The binder covers a surface of strands and adjoining loops on a cupin domain-containing protein from Peptoniphilus. Hydrophobic side chains lie there alongside a histidine, asparagines and several lysines.

Target sequence: MKNLDEGKIIDIKSFLDYKEGEITNLELANNDGLKLIMMAFDKETGLKPHAAPGDTLLLALEGKAKILVGDNEFIISEGEEIVLIMGIIHNVTSQGKFKMLLILEKEN

The binder is a nanobody of 116 residues, which starts as: EVKLVESGGGLVQPGGSLRLSCAASGSINDFYLMGWYRQTPGKQRDLVADILFGVITDYGDSVKGRFTISRDNTKNTVYLQMNSLKPEDTAVYYCYGKDAYGREYWGQGTQVTVSS

The predicted pose of the binder on its target:
């Protein structure tokens, strides 16, 4: 685990700041099996539609985002999660400022 | 037909710098992952650097701190700034991309030679 304080209780989302008009990120772990990344979306930012690079767990840490998965539209809010299987076409569009945690399973 | 076209390779002295470019041509699809691999004769291609979603970077251990990947958000173009080059960086460098459907694309490669 990296880029976090160890051995004490922390608020993980405090370790990554928003940047105006941009998406910022913080890598927390990257090994042979998993990539763990936190992302912060300024208002009116997002990821374009793309295939999930592996099975992905997306955890909303603060704020809200709209997620299109195929033809289905969801609003994800703080404390909610969605699983995206490898190859599923999806996007993410912030609804105001939004932070999320990604757990990406690596494909081999 | 979608093609990845590399440029910027060449001969450079140890300690020098080069900047590689890779542009996608053909049908318009956004690449969500673009990057660079390198290969020496008789070895497998090794990750040099990639950039996911235009923001999340990853680097091979031997190039961290010396190489920087970046992407032009207005084009399907990725750049590799290579600083503090060493003889062991000599290789064919391949551009790599993955499109919105997960399809993989490789360039033809560009030679980088680091030698006195």

Numbering runs sequentially along each chain and follows no antibody scheme. The nanobody meets the target with its three binding loops, CDR1, CDR2 and CDR3. All structures and binding effects here are computed rather than measured, so they may be mistaken.

## Trial 1: L33

The binder's L33, in CDR1, has no steady contact with the target. Would L33->V make the complex more or less stable?

It is predicted to be about equally stable, so the starting design stays. Valine finds no steady partner either, which probably explains the indifference, although the binder's Y101 now rests against target I89.

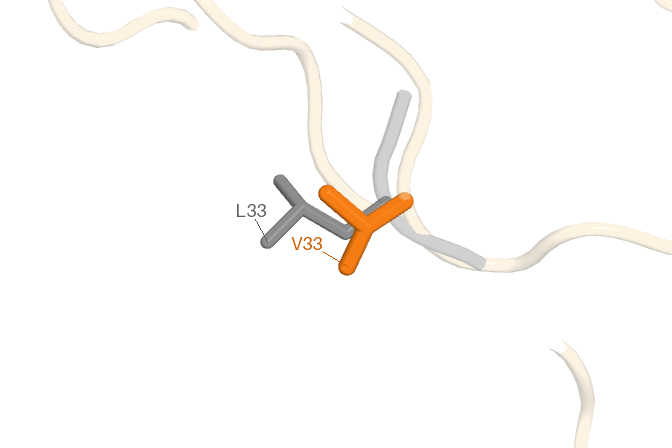
L33->V has no target residue near enough to draw; close-ups show old side chains in gray, new ones in orange and target residues in blue. Each close-up shows one of several predicted models, with close polar atoms joined by dashes; a bond that most other predictions lack is treated as absent in the text.

## Trial 2: Y32, D58, A100

The binder's Y32 lies against target H50, D58 bonds with target N30 and K35, and A100 shares a backbone hydrogen bond with target A51. Does a variant with Y32->S, D58->E and A100->P bind better or worse?

Neither: predicted binding is about the same, and nothing is kept. The binder shifts, gaining contacts with target A52, P53 and G87 but losing those with L47 and K48. The gains and losses may cancel.

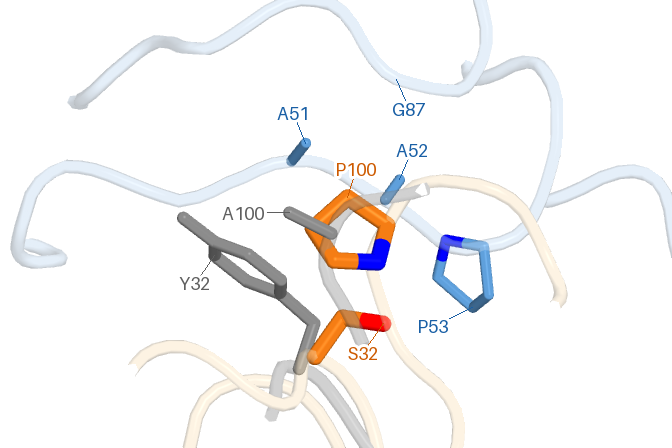
A100->P and Y32->S near target A51, A52, P53 and G87, with the old binder laid onto the new pose.

## Trial 3: Y32, F53, I56

The binder's Y32 and F53 both touch target H50, F53 also meets target L47, and I56 sits against target N25, I37 and M39. How would you describe the impact of Y32->L, F53->V and I56->V?

The predicted impact is negative, and the variant cannot be placed reliably. Shrinking three side chains may remove too much packing, though none can be blamed alone.

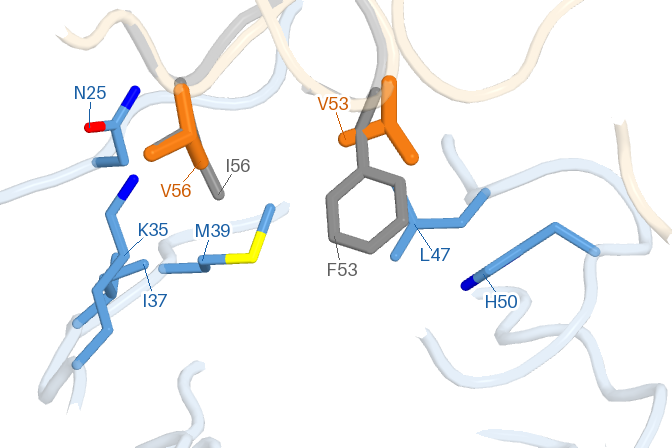
I56->V and F53->V, overlaid on the earlier pose, near target I37, M39, L47 and H50.

## Trial 4: F31, F53, A100

The binder's F31 has no steady partner, F53 touches target L47 and H50, and A100 bonds to the backbone of target A51. Would F31->D, F53->Y and A100->F stabilize or destabilize the complex?

They are predicted to destabilize it. No dependable binding arrangement emerges, so contacts cannot tell us which mutation is responsible.

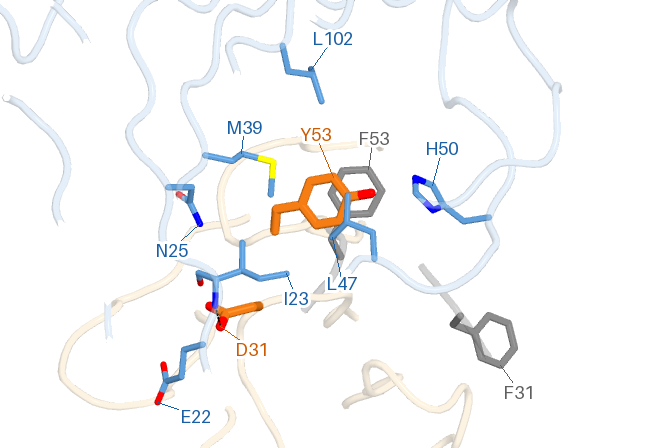
F53->Y and F31->D with target I23, M39, L47 and H50.

## Trial 5: Y32, F53, D58

The binder's Y32 and F53 rings meet target H50, while D58 forms a salt bridge with target K35. If you order Y32->F, F53->E and D58->L together, should you expect better or worse binding?

Expect worse, with the binder's position left uncertain. Putting a charge beside target L47 and removing one beside K35 could both be costly.

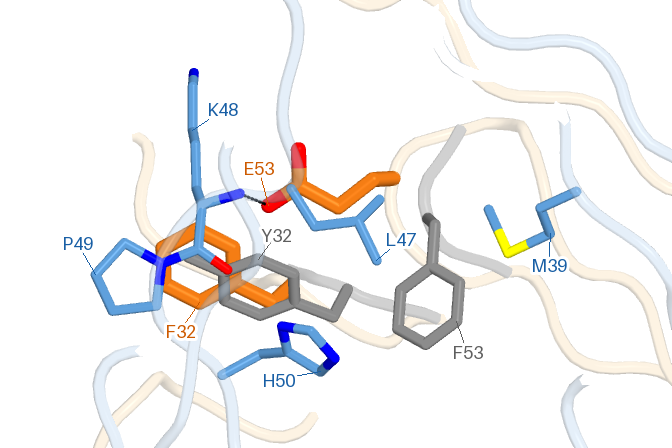
Y32->F and F53->E with target M39, L47, K48 and H50.

## Trial 6: F53, I56, Y101

The binder's F53 and I56 cover target L47, I37 and M39, while Y101 only grazes target A51 and I89. What impact do F53->E, I56->L and Y101->W have?

Most likely a negative one, according to a prediction that yields no trustworthy structure. Glutamate may again be ill suited to hydrophobic surroundings, but its effect is not isolated.

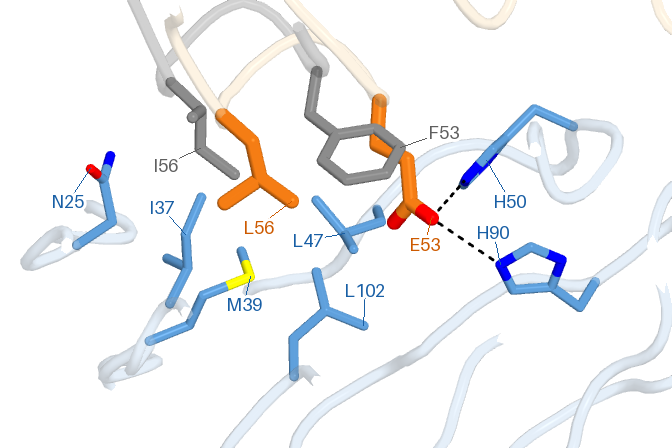
I56->L and F53->E with target I37, M39, L47 and H50.

## Trial 7: V55, I56, Y101

The binder's V55 backbone bonds to target N25, I56 touches target N25, I37 and M39, and Y101 brushes target I89. Is the complex more or less stable with V55->Q, I56->N and Y101->I?

It is computed to be less stable, with no settled placement. One possible cause is that asparagine at 56 offers a polar amide to greasy neighbors.

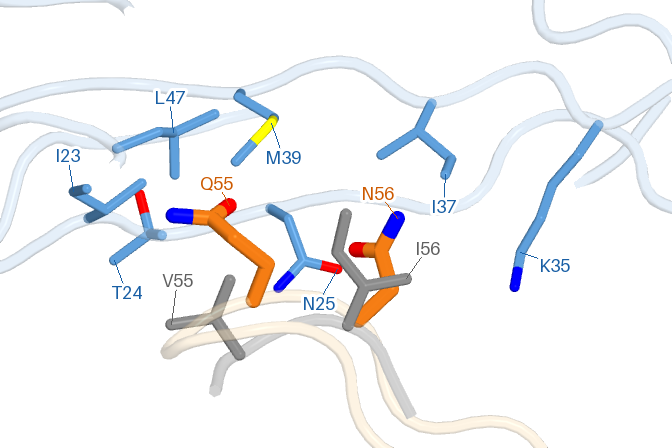
I56->N and V55->Q, overlaid on the earlier pose, near target I23, N25, I37 and M39.

## Trial 8: I56

I56->T alone changes the binder residue lying against target N25, I37 and M39. Does it bind better or worse than the best design so far?

Predicted binding drops, and the fit becomes uncertain. Threonine is branched like isoleucine but smaller and polar, which suggests that this spot prefers a fully nonpolar side chain.

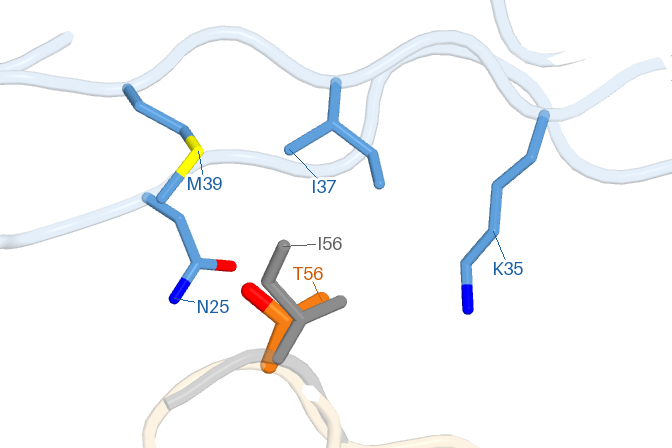
I56->T, overlaid on the earlier pose, near target N25, K35, I37 and M39.

## Trial 9: F53, I56, G102

The binder's F53 touches target L47 and H50, I56 touches target N25, I37 and M39, and G102 skims target A51. How would you describe the impact of F53->W, I56->V and G102->N?

The predicted impact is positive, and all three enter the best design so far. W53 keeps the old contacts, reaches target M39 and L102, and hydrogen-bonds to H50. V56 gives up target M39, while N102 rests on target A51 and bonds to the backbone of A52. The larger ring may fill room that valine leaves, but the credit cannot be divided.

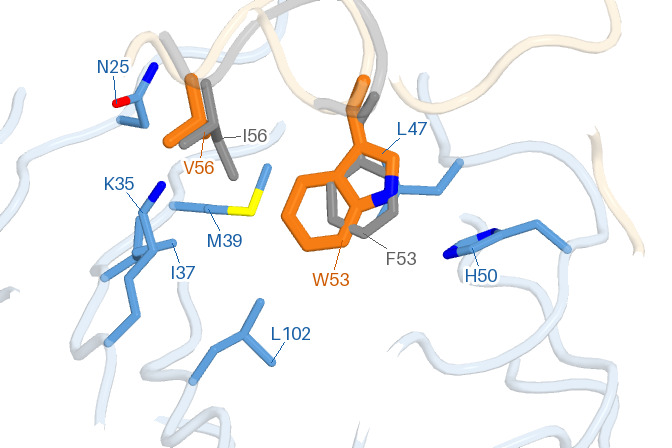
F53->W and I56->V with target I37, M39, L47, H50 and L102.

## Trial 10: D58

The binder's D58 hydrogen-bonds to target N30 and pairs with K35, but sits near the like charge of target E27. Would D58->M make the complex more or less stable?

Far less stable, in the prediction, and without a credible pose. Methionine removes the repulsion but cannot form a salt bridge, so the acid's bonds probably matter more.

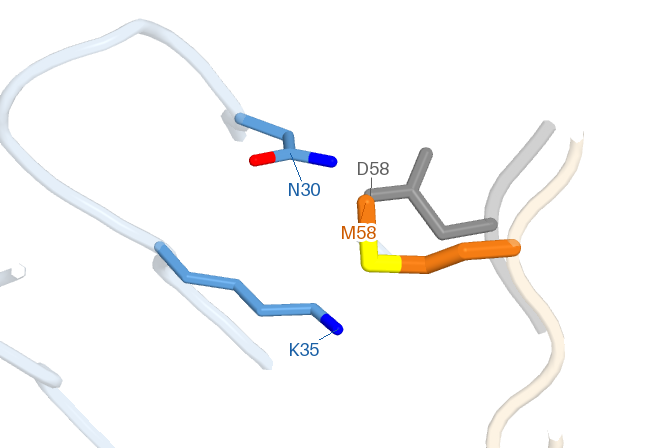
D58->M with target N30 and K35.

## Trial 11: D58

D58->E lengthens the same binder acid beside target E27, N30 and K35. If you order it, is binding likely to be better or worse?

Predicted binding improves, and E58 is carried forward. It keeps both bonds, adds a salt bridge to target K106 and no longer sits close to E27. The extra reach seems to place the charge better, a benefit not apparent in the combination of trial 2.

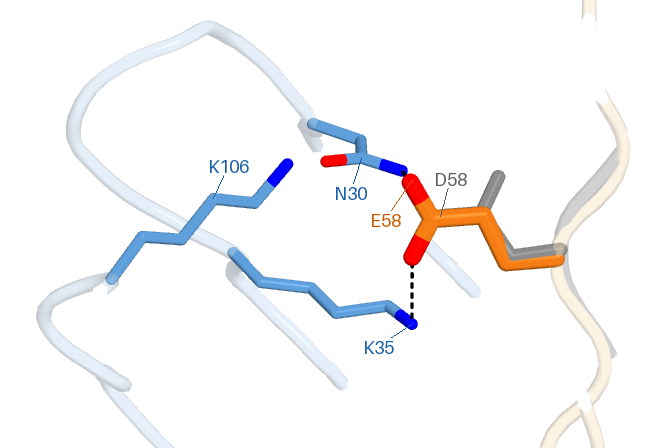
D58->E with target N30, K35 and K106.

## Trial 12: V55, V56, Y101

The binder's V55 bonds to target N25, V56 touches target N25 and I37, and Y101 now leans on target I89. What is the impact of V55->L, V56->E and Y101->E?

It is predicted to be strongly negative, leaving no reliable picture of the complex. Two new acids facing the target's isoleucines are plausible causes, since burying charge is expensive.

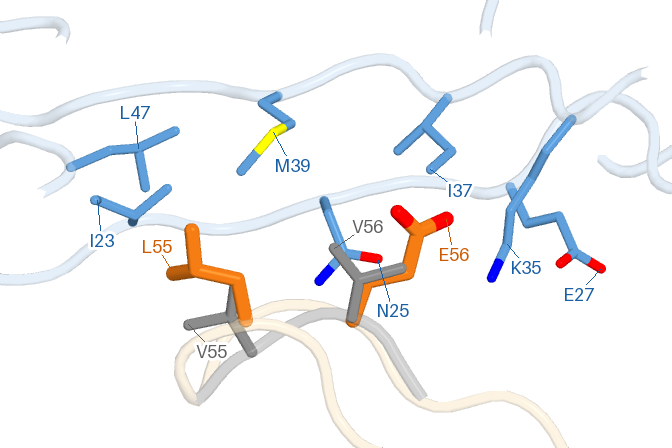
V56->E and V55->L, overlaid on the earlier pose, near target I23, N25, E27 and I37.

## Trial 13: Y101

Y101->N replaces the CDR3 ring that lies on target I89. Does the complex gain or lose stability?

The modelled complex loses stability. Asparagine scarcely reaches target A51 and I89, so the ring's broad surface probably supplies useful packing.

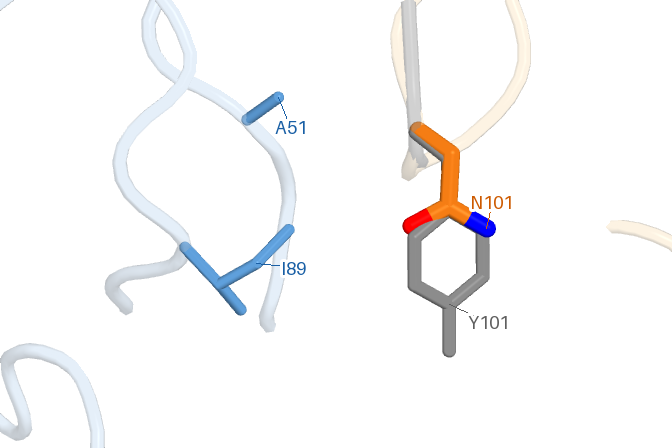
Y101->N with target A51 and I89.

## Trial 14: W53

The binder's W53 contacts target M39, L47, H50 and L102. Would a W53->Y variant bind better or worse?

It is predicted to bind worse. Tyrosine still hydrogen-bonds to target H50 and keeps most of the packing, but loses target L102. Tryptophan's larger ring system appears to fill the site better.

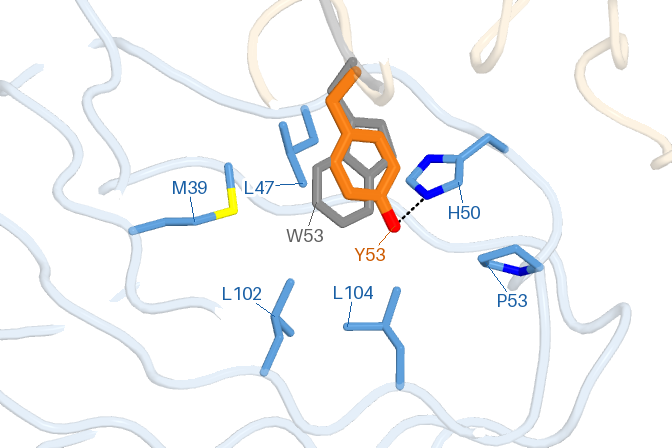
W53->Y with target M39, L47, H50 and L102.

## Trial 15: D30

The binder's D30, in CDR1, forms a salt bridge with target K48. How would you describe the impact of D30->Y?

The prediction is positive, and Y30 joins the best design so far. Its ring lies against target K48 and H50, while the binder's V55 gains packing against target I23 and N25. Exposed salt bridges compete with water, so a ring along the lysine's carbon chain may be worth more.

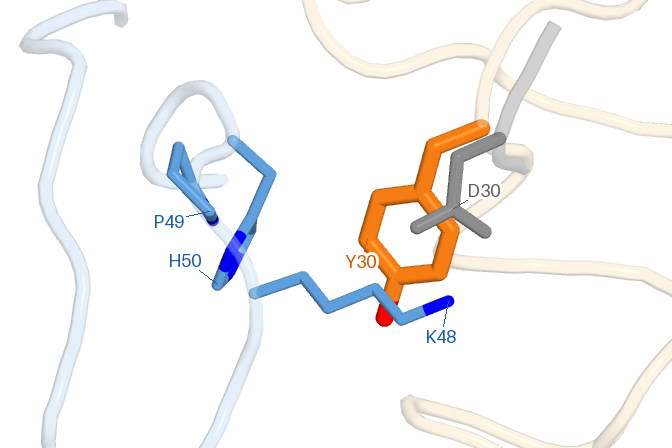
D30->Y with target K48, P49 and H50.

## Trial 16: Y30

Y30->W enlarges the binder ring resting on target K48 and H50. Is the complex more or less stable?

It is computed to be less stable. Tryptophan touches the same residues, so the contacts do not explain the drop.

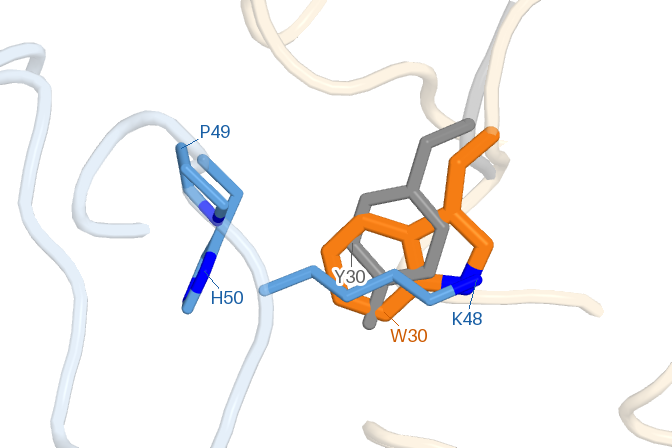
Y30->W with target K48, P49 and H50.

## Trial 17: Y30

Y30->L swaps that ring on target K48 and H50 for a branched hydrocarbon. Would you expect better or worse binding?

Predicted binding is far worse. Leucine makes no lasting contact, and the binder's V55 loses its packing against target N25. Hydrophobicity alone seems insufficient without the ring's reach and flat face.

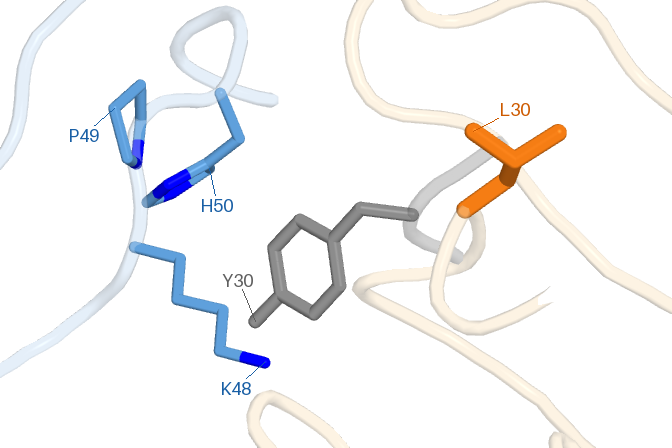
Y30->L with target K48, P49 and H50.

## Trial 18: L52

The binder's L52, in CDR2, only just reaches target L104. What impact does L52->M have?

The predicted impact is negligible, and leucine stays. Methionine finds no steady partner, suggesting that neither residue contributes much to the interface.

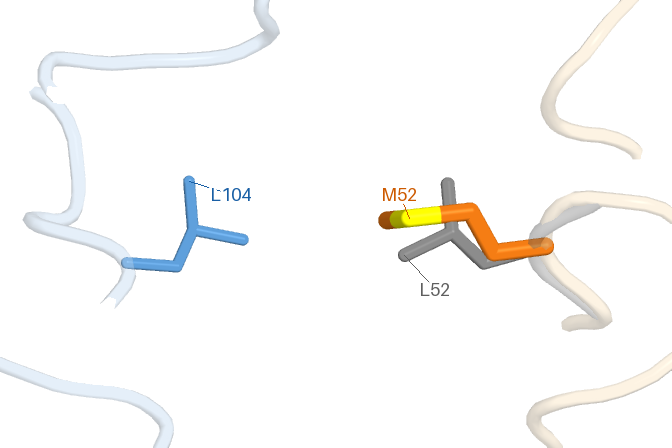
L52->M with target L104.

## Trial 19: Y32

The binder's Y32 now rests on target H50 and P53. Would Y32->V make the complex more or less stable?

The prediction is less stable. Valine keeps target H50 but loses P53, and the binder's N102 loses its packing against target A51. The shorter side chain probably cannot span this stretch.

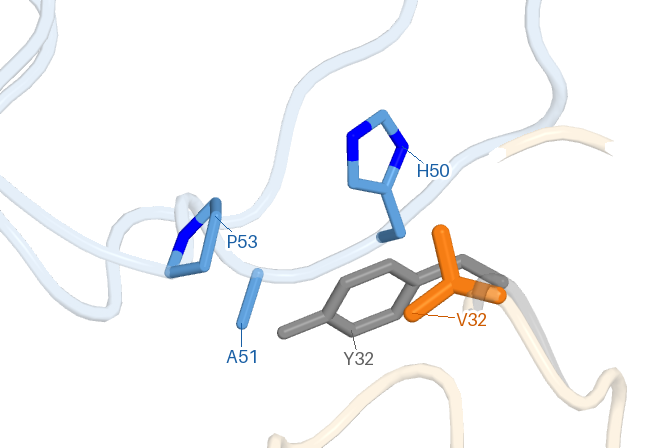
Y32->V with target H50, A51 and P53.

## What the target wants

The best design overall comes from trial 15 and carries D30->Y, F53->W, I56->V, D58->E and G102->N. It is predicted to bind far better than the start, with moderate confidence in the modelled interface.

Final sequence: EVKLVESGGGLVQPGGSLRLSCAASGSINYFYLMGWYRQTPGKQRDLVADILWGVVTEYGDSVKGRFTISRDNTKNTVYLQMNSLKPEDTAVYYCYGKDAYNREYWGQGTQVTVSS

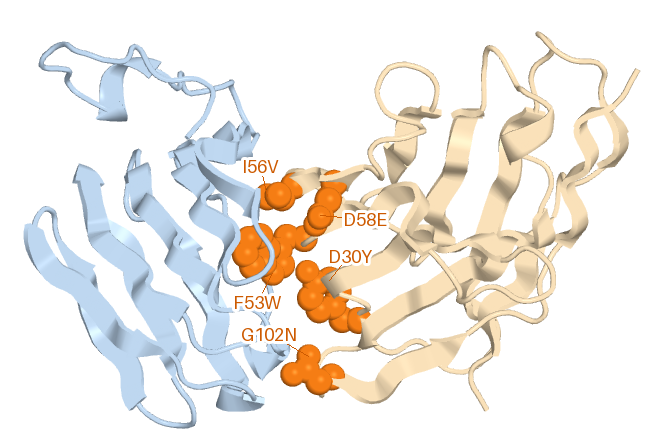
The final complex, with the target pale blue, the binder pale orange and side chains that differ from the start as orange spheres.

The predictions favor aromatic rings around target H50: tyrosines at binder positions 30 and 32, and tryptophan at 53, which also reaches target M39, L47 and L102. They favor a nonpolar residue at binder position 56 against target I37, and glutamate at 58 facing target N30 and K35. The additional bridge to target K106 is absent from the final model, so it is less certain.

In CDR3, they favor Y101 against target I89. The binder's A100 and N102 bond to the backbone of target A51 and A52, although N102 is never tested alone.

The predictions argue against polar or charged residues at binder position 56, losing the acid at 58, and shrinking the aromatic side chains. Bulk alone is no guide, however: tryptophan is favored over tyrosine at binder position 53, and the reverse holds at 30.